# Side-chain swaps in a minibinder against Leptospira ribonuclease HI

Target, ribonuclease HI from Leptospira interrogans: MITIYCDGASKGNPGPSSIGIVAYIHEKEEFRISERIGETTNNVAEWSALKKGIEECISRKFDSIHAYMDSELVVKQVNGKYKVKHPNLLEYKKEVDKLISSLHSFQITHVPREKIQSRINSQTKPFENKKLL

Starting minibinder, 84 residues: QGITLKDIEKMIKAREEGDLDVTLDIIAERLTDKQIRKMLEALTGNPVGEGVSKFDLAINLMQEMENSPEKFKKGLEMMMKMIQ

The site included the target's Ser10 to Pro14 stretch, helical residues such as Asn42, Asn43, Glu72, Leu73 and Leu89, and a loop from Lys81 to His86. All structures and outcomes here were computed, with none measured. Each mutant carried swaps in the binder and was compared with the parent, meaning the best design up to that point.

## Leu20Arg/Asp21Asn

When Leu20Arg/Asp21Asn was modeled, the complex was strongly destabilized. In the parent's second helix, Leu20 lay against target Leu73, Gln77, Tyr82 and Val84, while Asp21 hydrogen-bonded to the backbone of target Lys85 and His86. The mutant had no reliable docking. A charge in that largely greasy patch could have been costly, but the swaps were not separated.

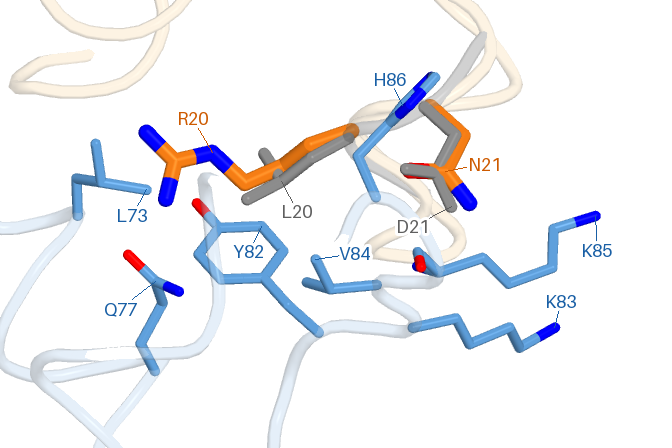
Leu20Arg/Asp21Asn on the parent's pose near target Leu73 and Tyr82 to His86, with old side chains gray, new ones orange and target residues blue. These views use one predicted model apiece and draw its polar contacts as dashes; the text counts only contacts that most of the models share.

## Glu66Asp

The prediction for Glu66Asp was sharply reduced binding. Glu66, in the binder's fourth helix, had rested on target Leu73. Aspartate, one methylene shorter, only grazed target Glu72, Leu73 and Tyr82, and binder Asn46 and Pro47 lost backbone hydrogen bonds to target Asn13. With the charge unchanged, reach probably mattered.

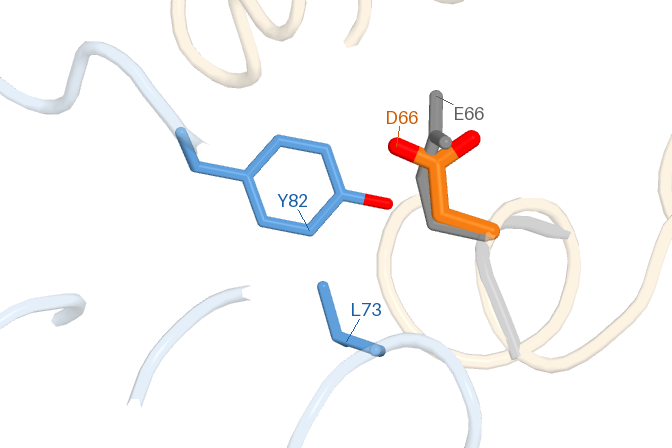
Glu66Asp with target Leu73 and Tyr82.

## Leu20Phe

Leu20Phe was expected to weaken binding greatly. No dependable pose emerged to replace leucine's fit among target Leu73, Gln77, Tyr82 and Val84. Phenylalanine is also hydrophobic, so the patch apparently selected for size and shape as well.

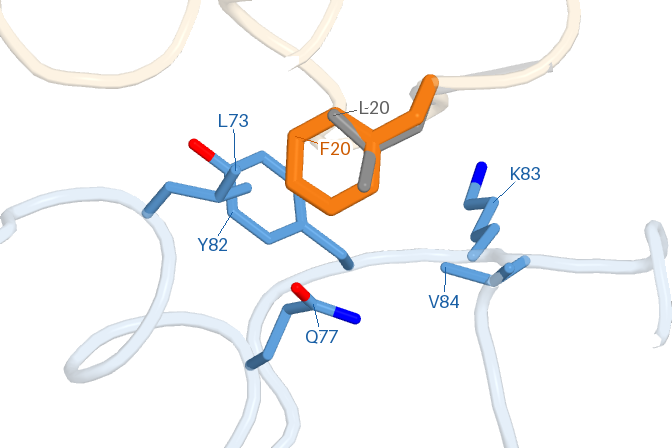
Leu20Phe on the parent's pose among target Leu73, Gln77, Tyr82 and Val84.

## Asn67His

With Asn67His in place, the binder was predicted to bind better. Asn67, in the fourth helix, had hydrogen-bonded to target Ser71. Histidine gave up that bond but packed against both Asp70 and Ser71 of the target, keeping the backbone bond to Glu72. The ring's broader contact plausibly outweighed the loss. This mutant became the parent.

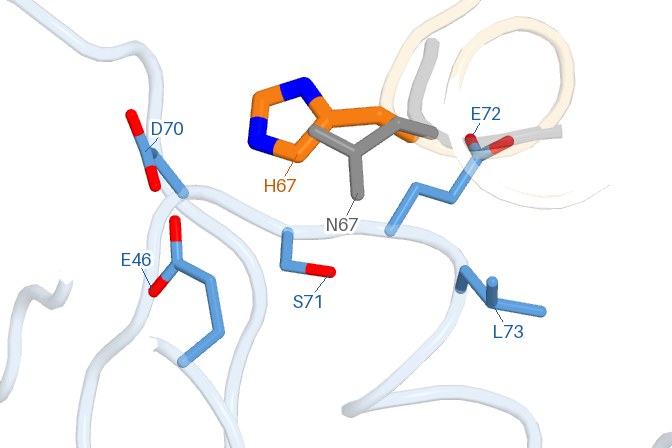
Asn67His with target Asp70, Ser71 and Glu72.

## Asp19Ile/Gln63Lys

The binder bearing Asp19Ile/Gln63Lys was computed to engage far less tightly than the parent. Loop residue Asp19 had only brushed target Tyr82 and Lys83, whereas Gln63, in the fourth helix, hydrogen-bonded to target Asn43 and lay against Leu73. The mutant could not be placed with confidence, and either swap could have been responsible.

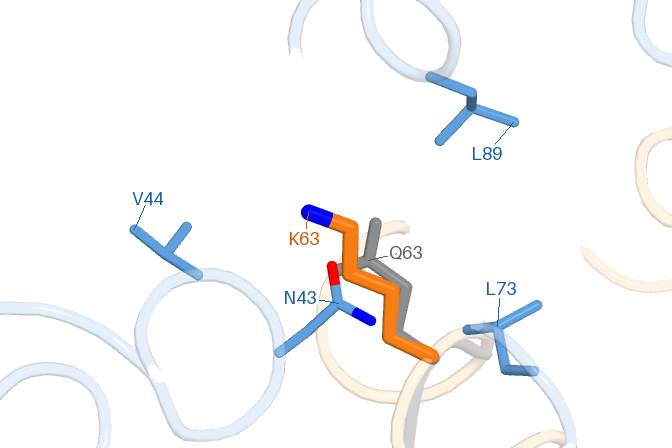
Gln63Lys on the parent's pose near target Asn43, Leu73 and Leu89.

## Val48Thr/Pro69Thr

Modeling Val48Thr/Pro69Thr gave a more stable complex. Threonine resembles valine in shape, and at loop position 48 it kept the packing on target Asn13 while adding a hydrogen bond to it. In the fifth helix, Pro69's packing on target Glu72 gave way to a backbone hydrogen bond from Thr69, which has the amide hydrogen that proline lacks.

Binder Gly49 lost its backbone bond to target Asn13. Either new bond could have offset that, and both swaps joined Asn67His in the parent.

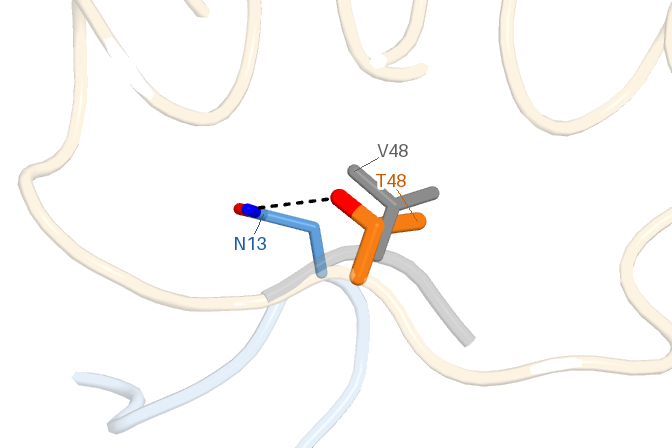
Val48Thr with target Asn13.

## Leu40Phe/Asn46Thr

For Leu40Phe/Asn46Thr, predicted binding fell steeply. Phe40, in the third helix, still touched target Asn13 as leucine had. Loop residue Asn46 had bonded to the target's Ser10 backbone and Asn13 and packed on Lys11 and Gly12, but threonine kept only Lys11.

Binder Thr44 and Pro47 also lost bonds to target Asn13, although Gly49 and Asn60 gained some. The contacts suggested position 46 as the cause without isolating it.

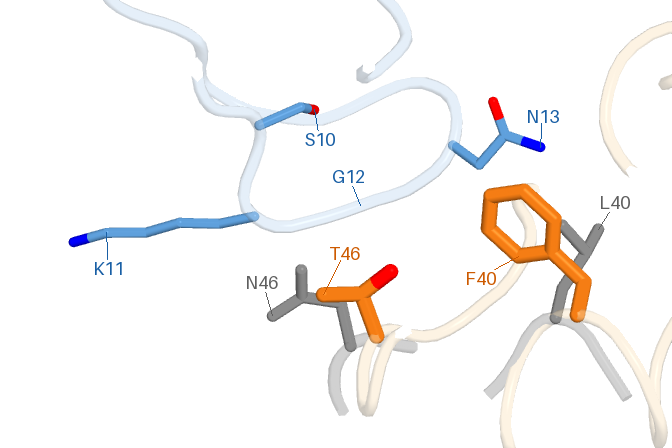
Leu40Phe/Asn46Thr with target Ser10 to Asn13.

## Pro47Glu/Glu64Asp

Pro47Glu/Glu64Asp was expected to impair binding severely. The backbone of loop residue Pro47 had bonded to target Asn13, which Glu47 scarcely reached. In the fourth helix, Asp64 bonded to Asn13 instead of Glu64's partner, target Asn42.

Binder Asn60 gained a bond to the Asn13 backbone, but Thr44, Asn46 and Thr48 each lost a contact with that target residue. Removing proline may have loosened the loop, though the shorter acid could also have contributed.

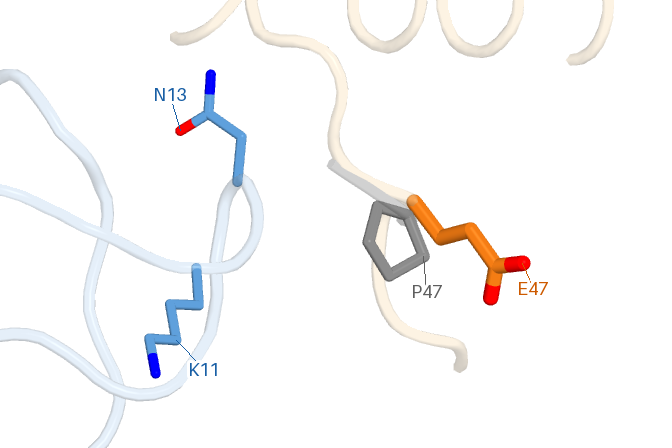
Pro47Glu with target Lys11 and Asn13.

## Gln63Arg

With Gln63Arg, the model indicated weaker binding. Arginine preserved glutamine's contacts with target Asn43 and Leu73 and added a bond to the target's Asn88 backbone, while binder Leu24 gained contact with target Leu89. However, binder Thr48 lost its hydrogen bond to target Asn13. The larger side chain may have shifted the binder at that loop's expense.

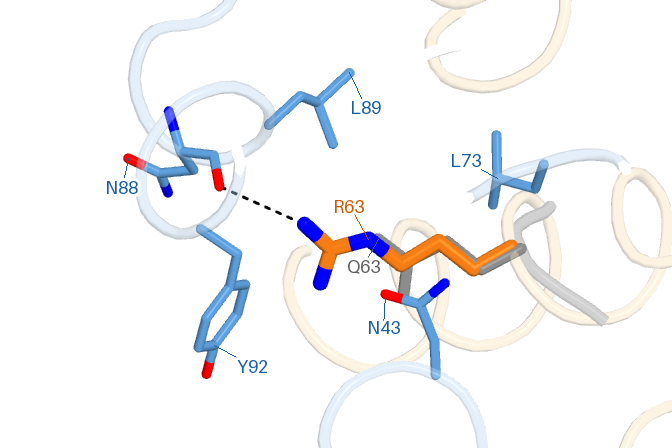
Gln63Arg with target Asn43, Leu73, Asn88 and Leu89.

## Gln63Phe

The Gln63Phe mutant was predicted to hold the target less tightly than the parent. The ring packed on target Asn43, Leu73 and Leu89 but could not supply glutamine's hydrogen bond. Binder Leu24 again reached target Leu89, while Thr44 and Thr48 lost contacts with target Asn13, and Asn60 with target Thr41. As with arginine, extra bulk here seemed to disturb contacts elsewhere.

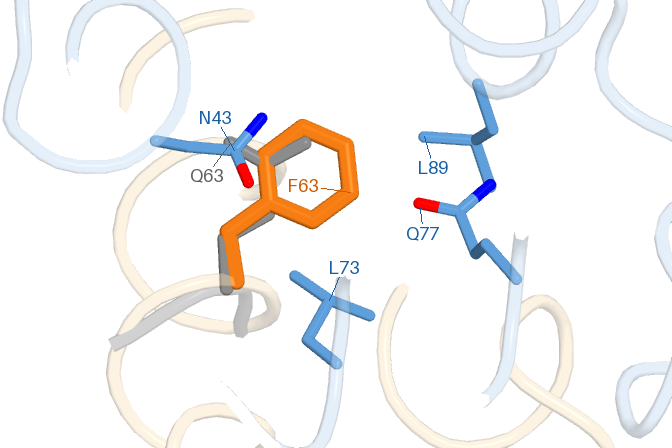
Gln63Phe with target Asn43, Leu73 and Leu89.

## Leu40Arg

In the model, Leu40Arg greatly destabilized the complex. Leu40 had packed on target Asn13, and the mutant yielded no trustworthy pose. A long, charged side chain may have disrupted that contact or the binder's own packing.

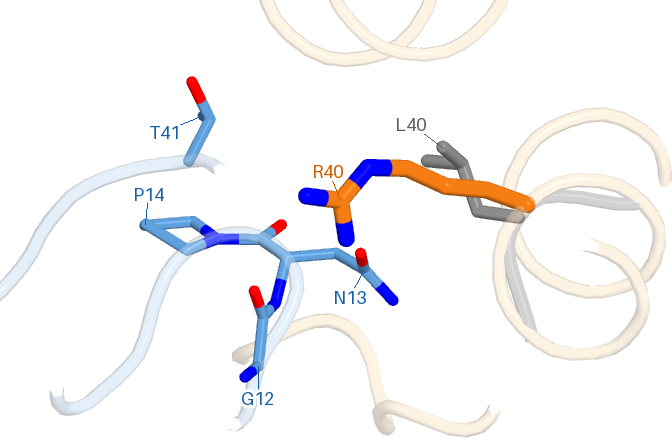
Leu40Arg on the parent's pose near target Gly12, Asn13, Pro14 and Thr41.

## Arg15Asn/Leu20Gln

The computed verdict on Arg15Asn/Leu20Gln was much weaker binding. Arg15, in the first helix, had formed a salt bridge with target Glu72, despite the like charge of target Lys76 nearby. Asparagine removed that charge, and glutamine put a polar group in Leu20's hydrophobic patch. Docking was too uncertain to show which mattered.

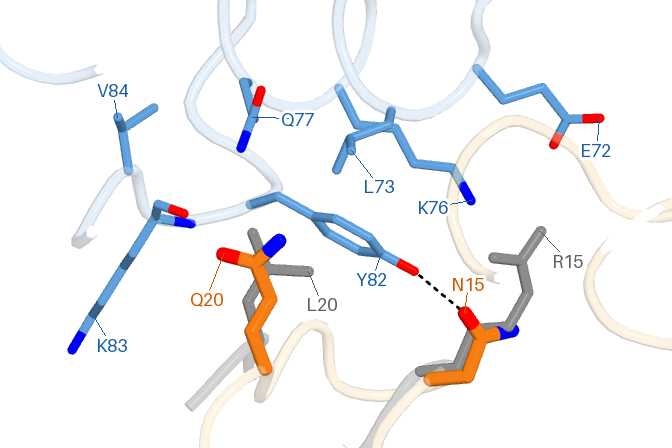
Arg15Asn/Leu20Gln with target Glu72, Leu73, Lys76, Tyr82 and Val84.

## Asn46Asp

Asn46Asp was expected to cut binding substantially. Aspartate still packed on target Lys11 and Gly12, and gained a bond to the Gly12 backbone and a salt bridge with target Lys130. Yet the bonds to target Ser10 and Asn13 disappeared, and binder Thr44 and Pro47 lost Asn13 contacts too.

New contacts from binder Val52 to target Pro14 and binder Glu64 to target Asn13 did not compensate. A carboxylate cannot donate hydrogen bonds as an amide does, so asparagine's donor probably helped position this loop.

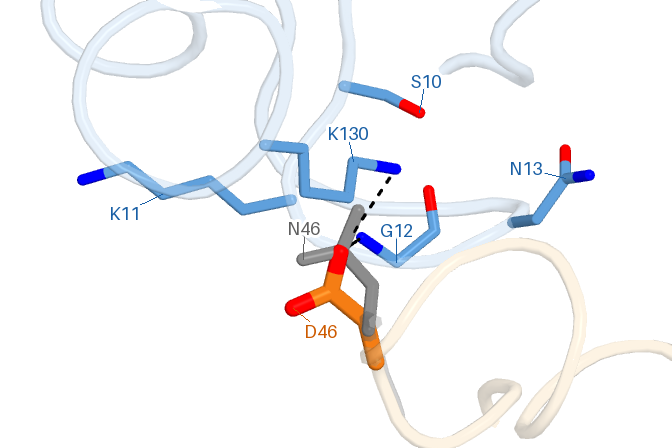
Asn46Asp with target Ser10 to Asn13 and Lys130.

## Gly18Asn/Asp19Glu

With Gly18Asn/Asp19Glu in the first loop, predicted binding was about the same. Gly18 had offered only a backbone bond to target Lys83. Asparagine kept it, bonded to target Lys76 and the Lys81 backbone, and packed on Lys81 and Tyr82. Glu19 settled against target Lys83, and binder Arg15 was no longer close to target Lys76. The contacts did not explain the lack of gain, and the parent was retained.

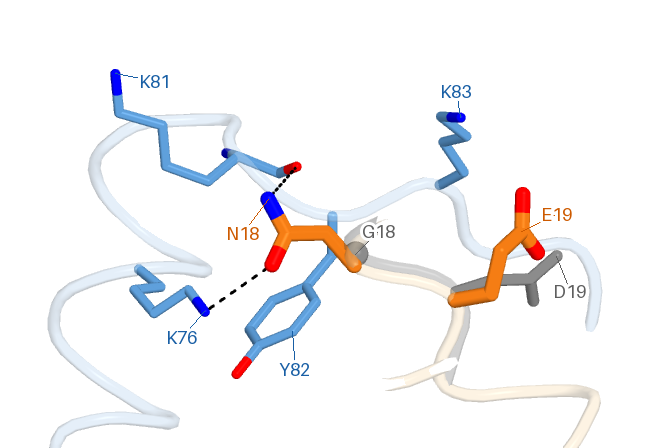
Gly18Asn/Asp19Glu with target Lys76, Lys81, Tyr82 and Lys83.

## Gly18Met

The binder bearing Gly18Met was modeled as binding about as tightly as the parent. Methionine kept the backbone bond to target Lys83 and added packing on Lys76, Lys81 and Tyr82. Contacts with flexible lysines may have been worth little, as with asparagine here. The parent kept its glycine.

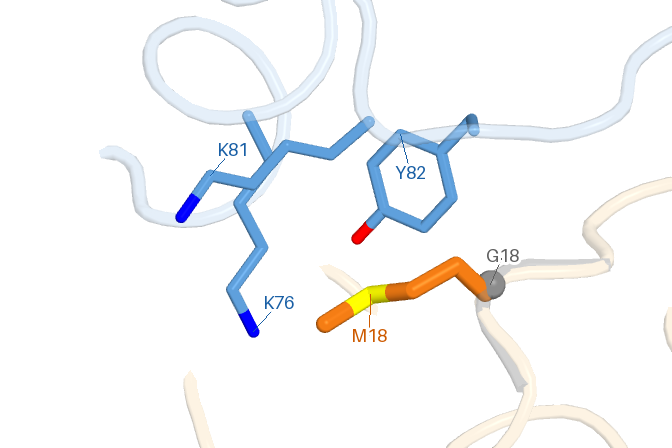
Gly18Met with target Lys76, Lys81 and Tyr82.

## Leu20Pro

When Leu20Pro was modeled, the complex lost much of its stability. Of leucine's target partners, proline kept only Tyr82, and the backbone bond to Lys83 vanished. Binder Glu66 gained packing on target Tyr82, but Asp21 lost its bond to target His86, and Thr44 and Pro47 lost contacts with target Asn13. Like the other replacements, proline apparently could not reproduce leucine's fit.

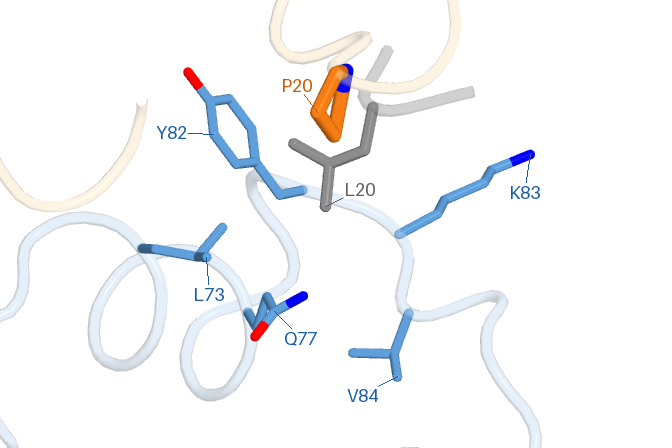
Leu20Pro with target Leu73, Gln77, Tyr82, Lys83 and Val84.

## Asn46Trp/Pro47Leu

For Asn46Trp/Pro47Leu, computed binding was far down. The parent's two loop residues had gripped target Ser10 to Asn13, and the mutant found no credible pose. Losing the amide, adding bulk and freeing the backbone were all possible causes.

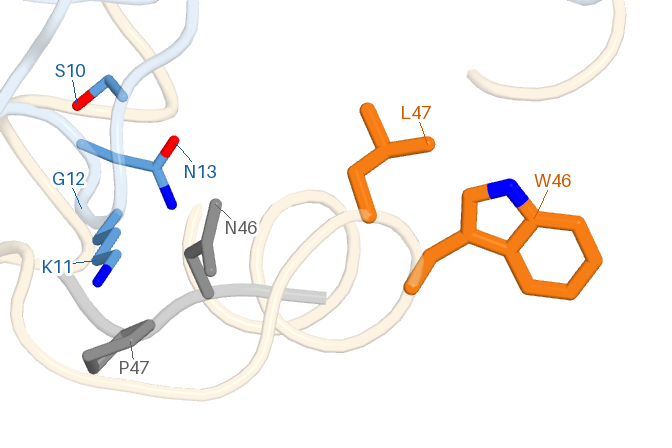
Asn46Trp/Pro47Leu on the parent's pose beside target Ser10 to Asn13.

## The resulting design

The best design overall carried Val48Thr/Asn67His/Pro69Thr. It was predicted to bind far better than the starting binder, with a confidently modeled interface.

Final sequence: QGITLKDIEKMIKAREEGDLDVTLDIIAERLTDKQIRKMLEALTGNPTGEGVSKFDLAINLMQEMEHSTEKFKKGLEMMMKMIQ

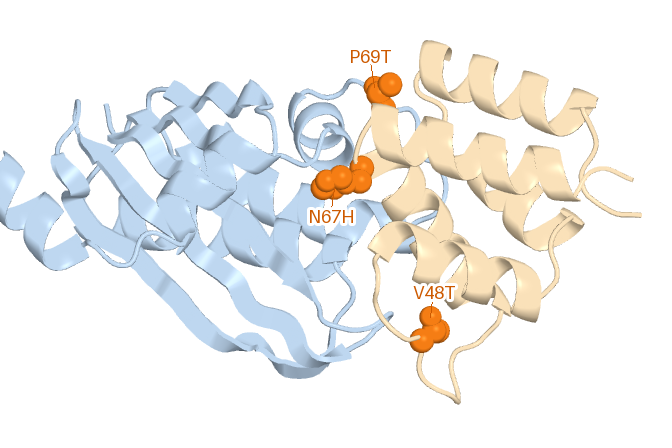
The whole final complex, target pale blue and binder pale orange, with Val48Thr/Asn67His/Pro69Thr as orange spheres.

## What this target wanted from a binder

The predictions favored leucine at binder position 20, against target Leu73, Tyr82 and Val84. Phenylalanine and proline each did badly there, as did paired swaps containing arginine or glutamine. Around target Ser10 to Asn13, they favored binder Leu40, the Asn46 amide and the Pro47 backbone, with hydroxyls at 44 and 48. Arginine at 40 and aspartate at 46 were changes to avoid.

In the binder's fourth helix, the models preferred glutamine at 63 over bulkier residues, glutamate's reach at 66, and histidine at 67 against target Asp70 and Ser71. Threonine at 69 offered a backbone bond to target Glu72, though its benefit was seen only together with Thr48.

Binder position 18 tolerated polar and hydrophobic side chains without predicted gain. Overall, the predictions favored preserving the network around target Asn13, since mutants that added contacts elsewhere while eroding it fared worse.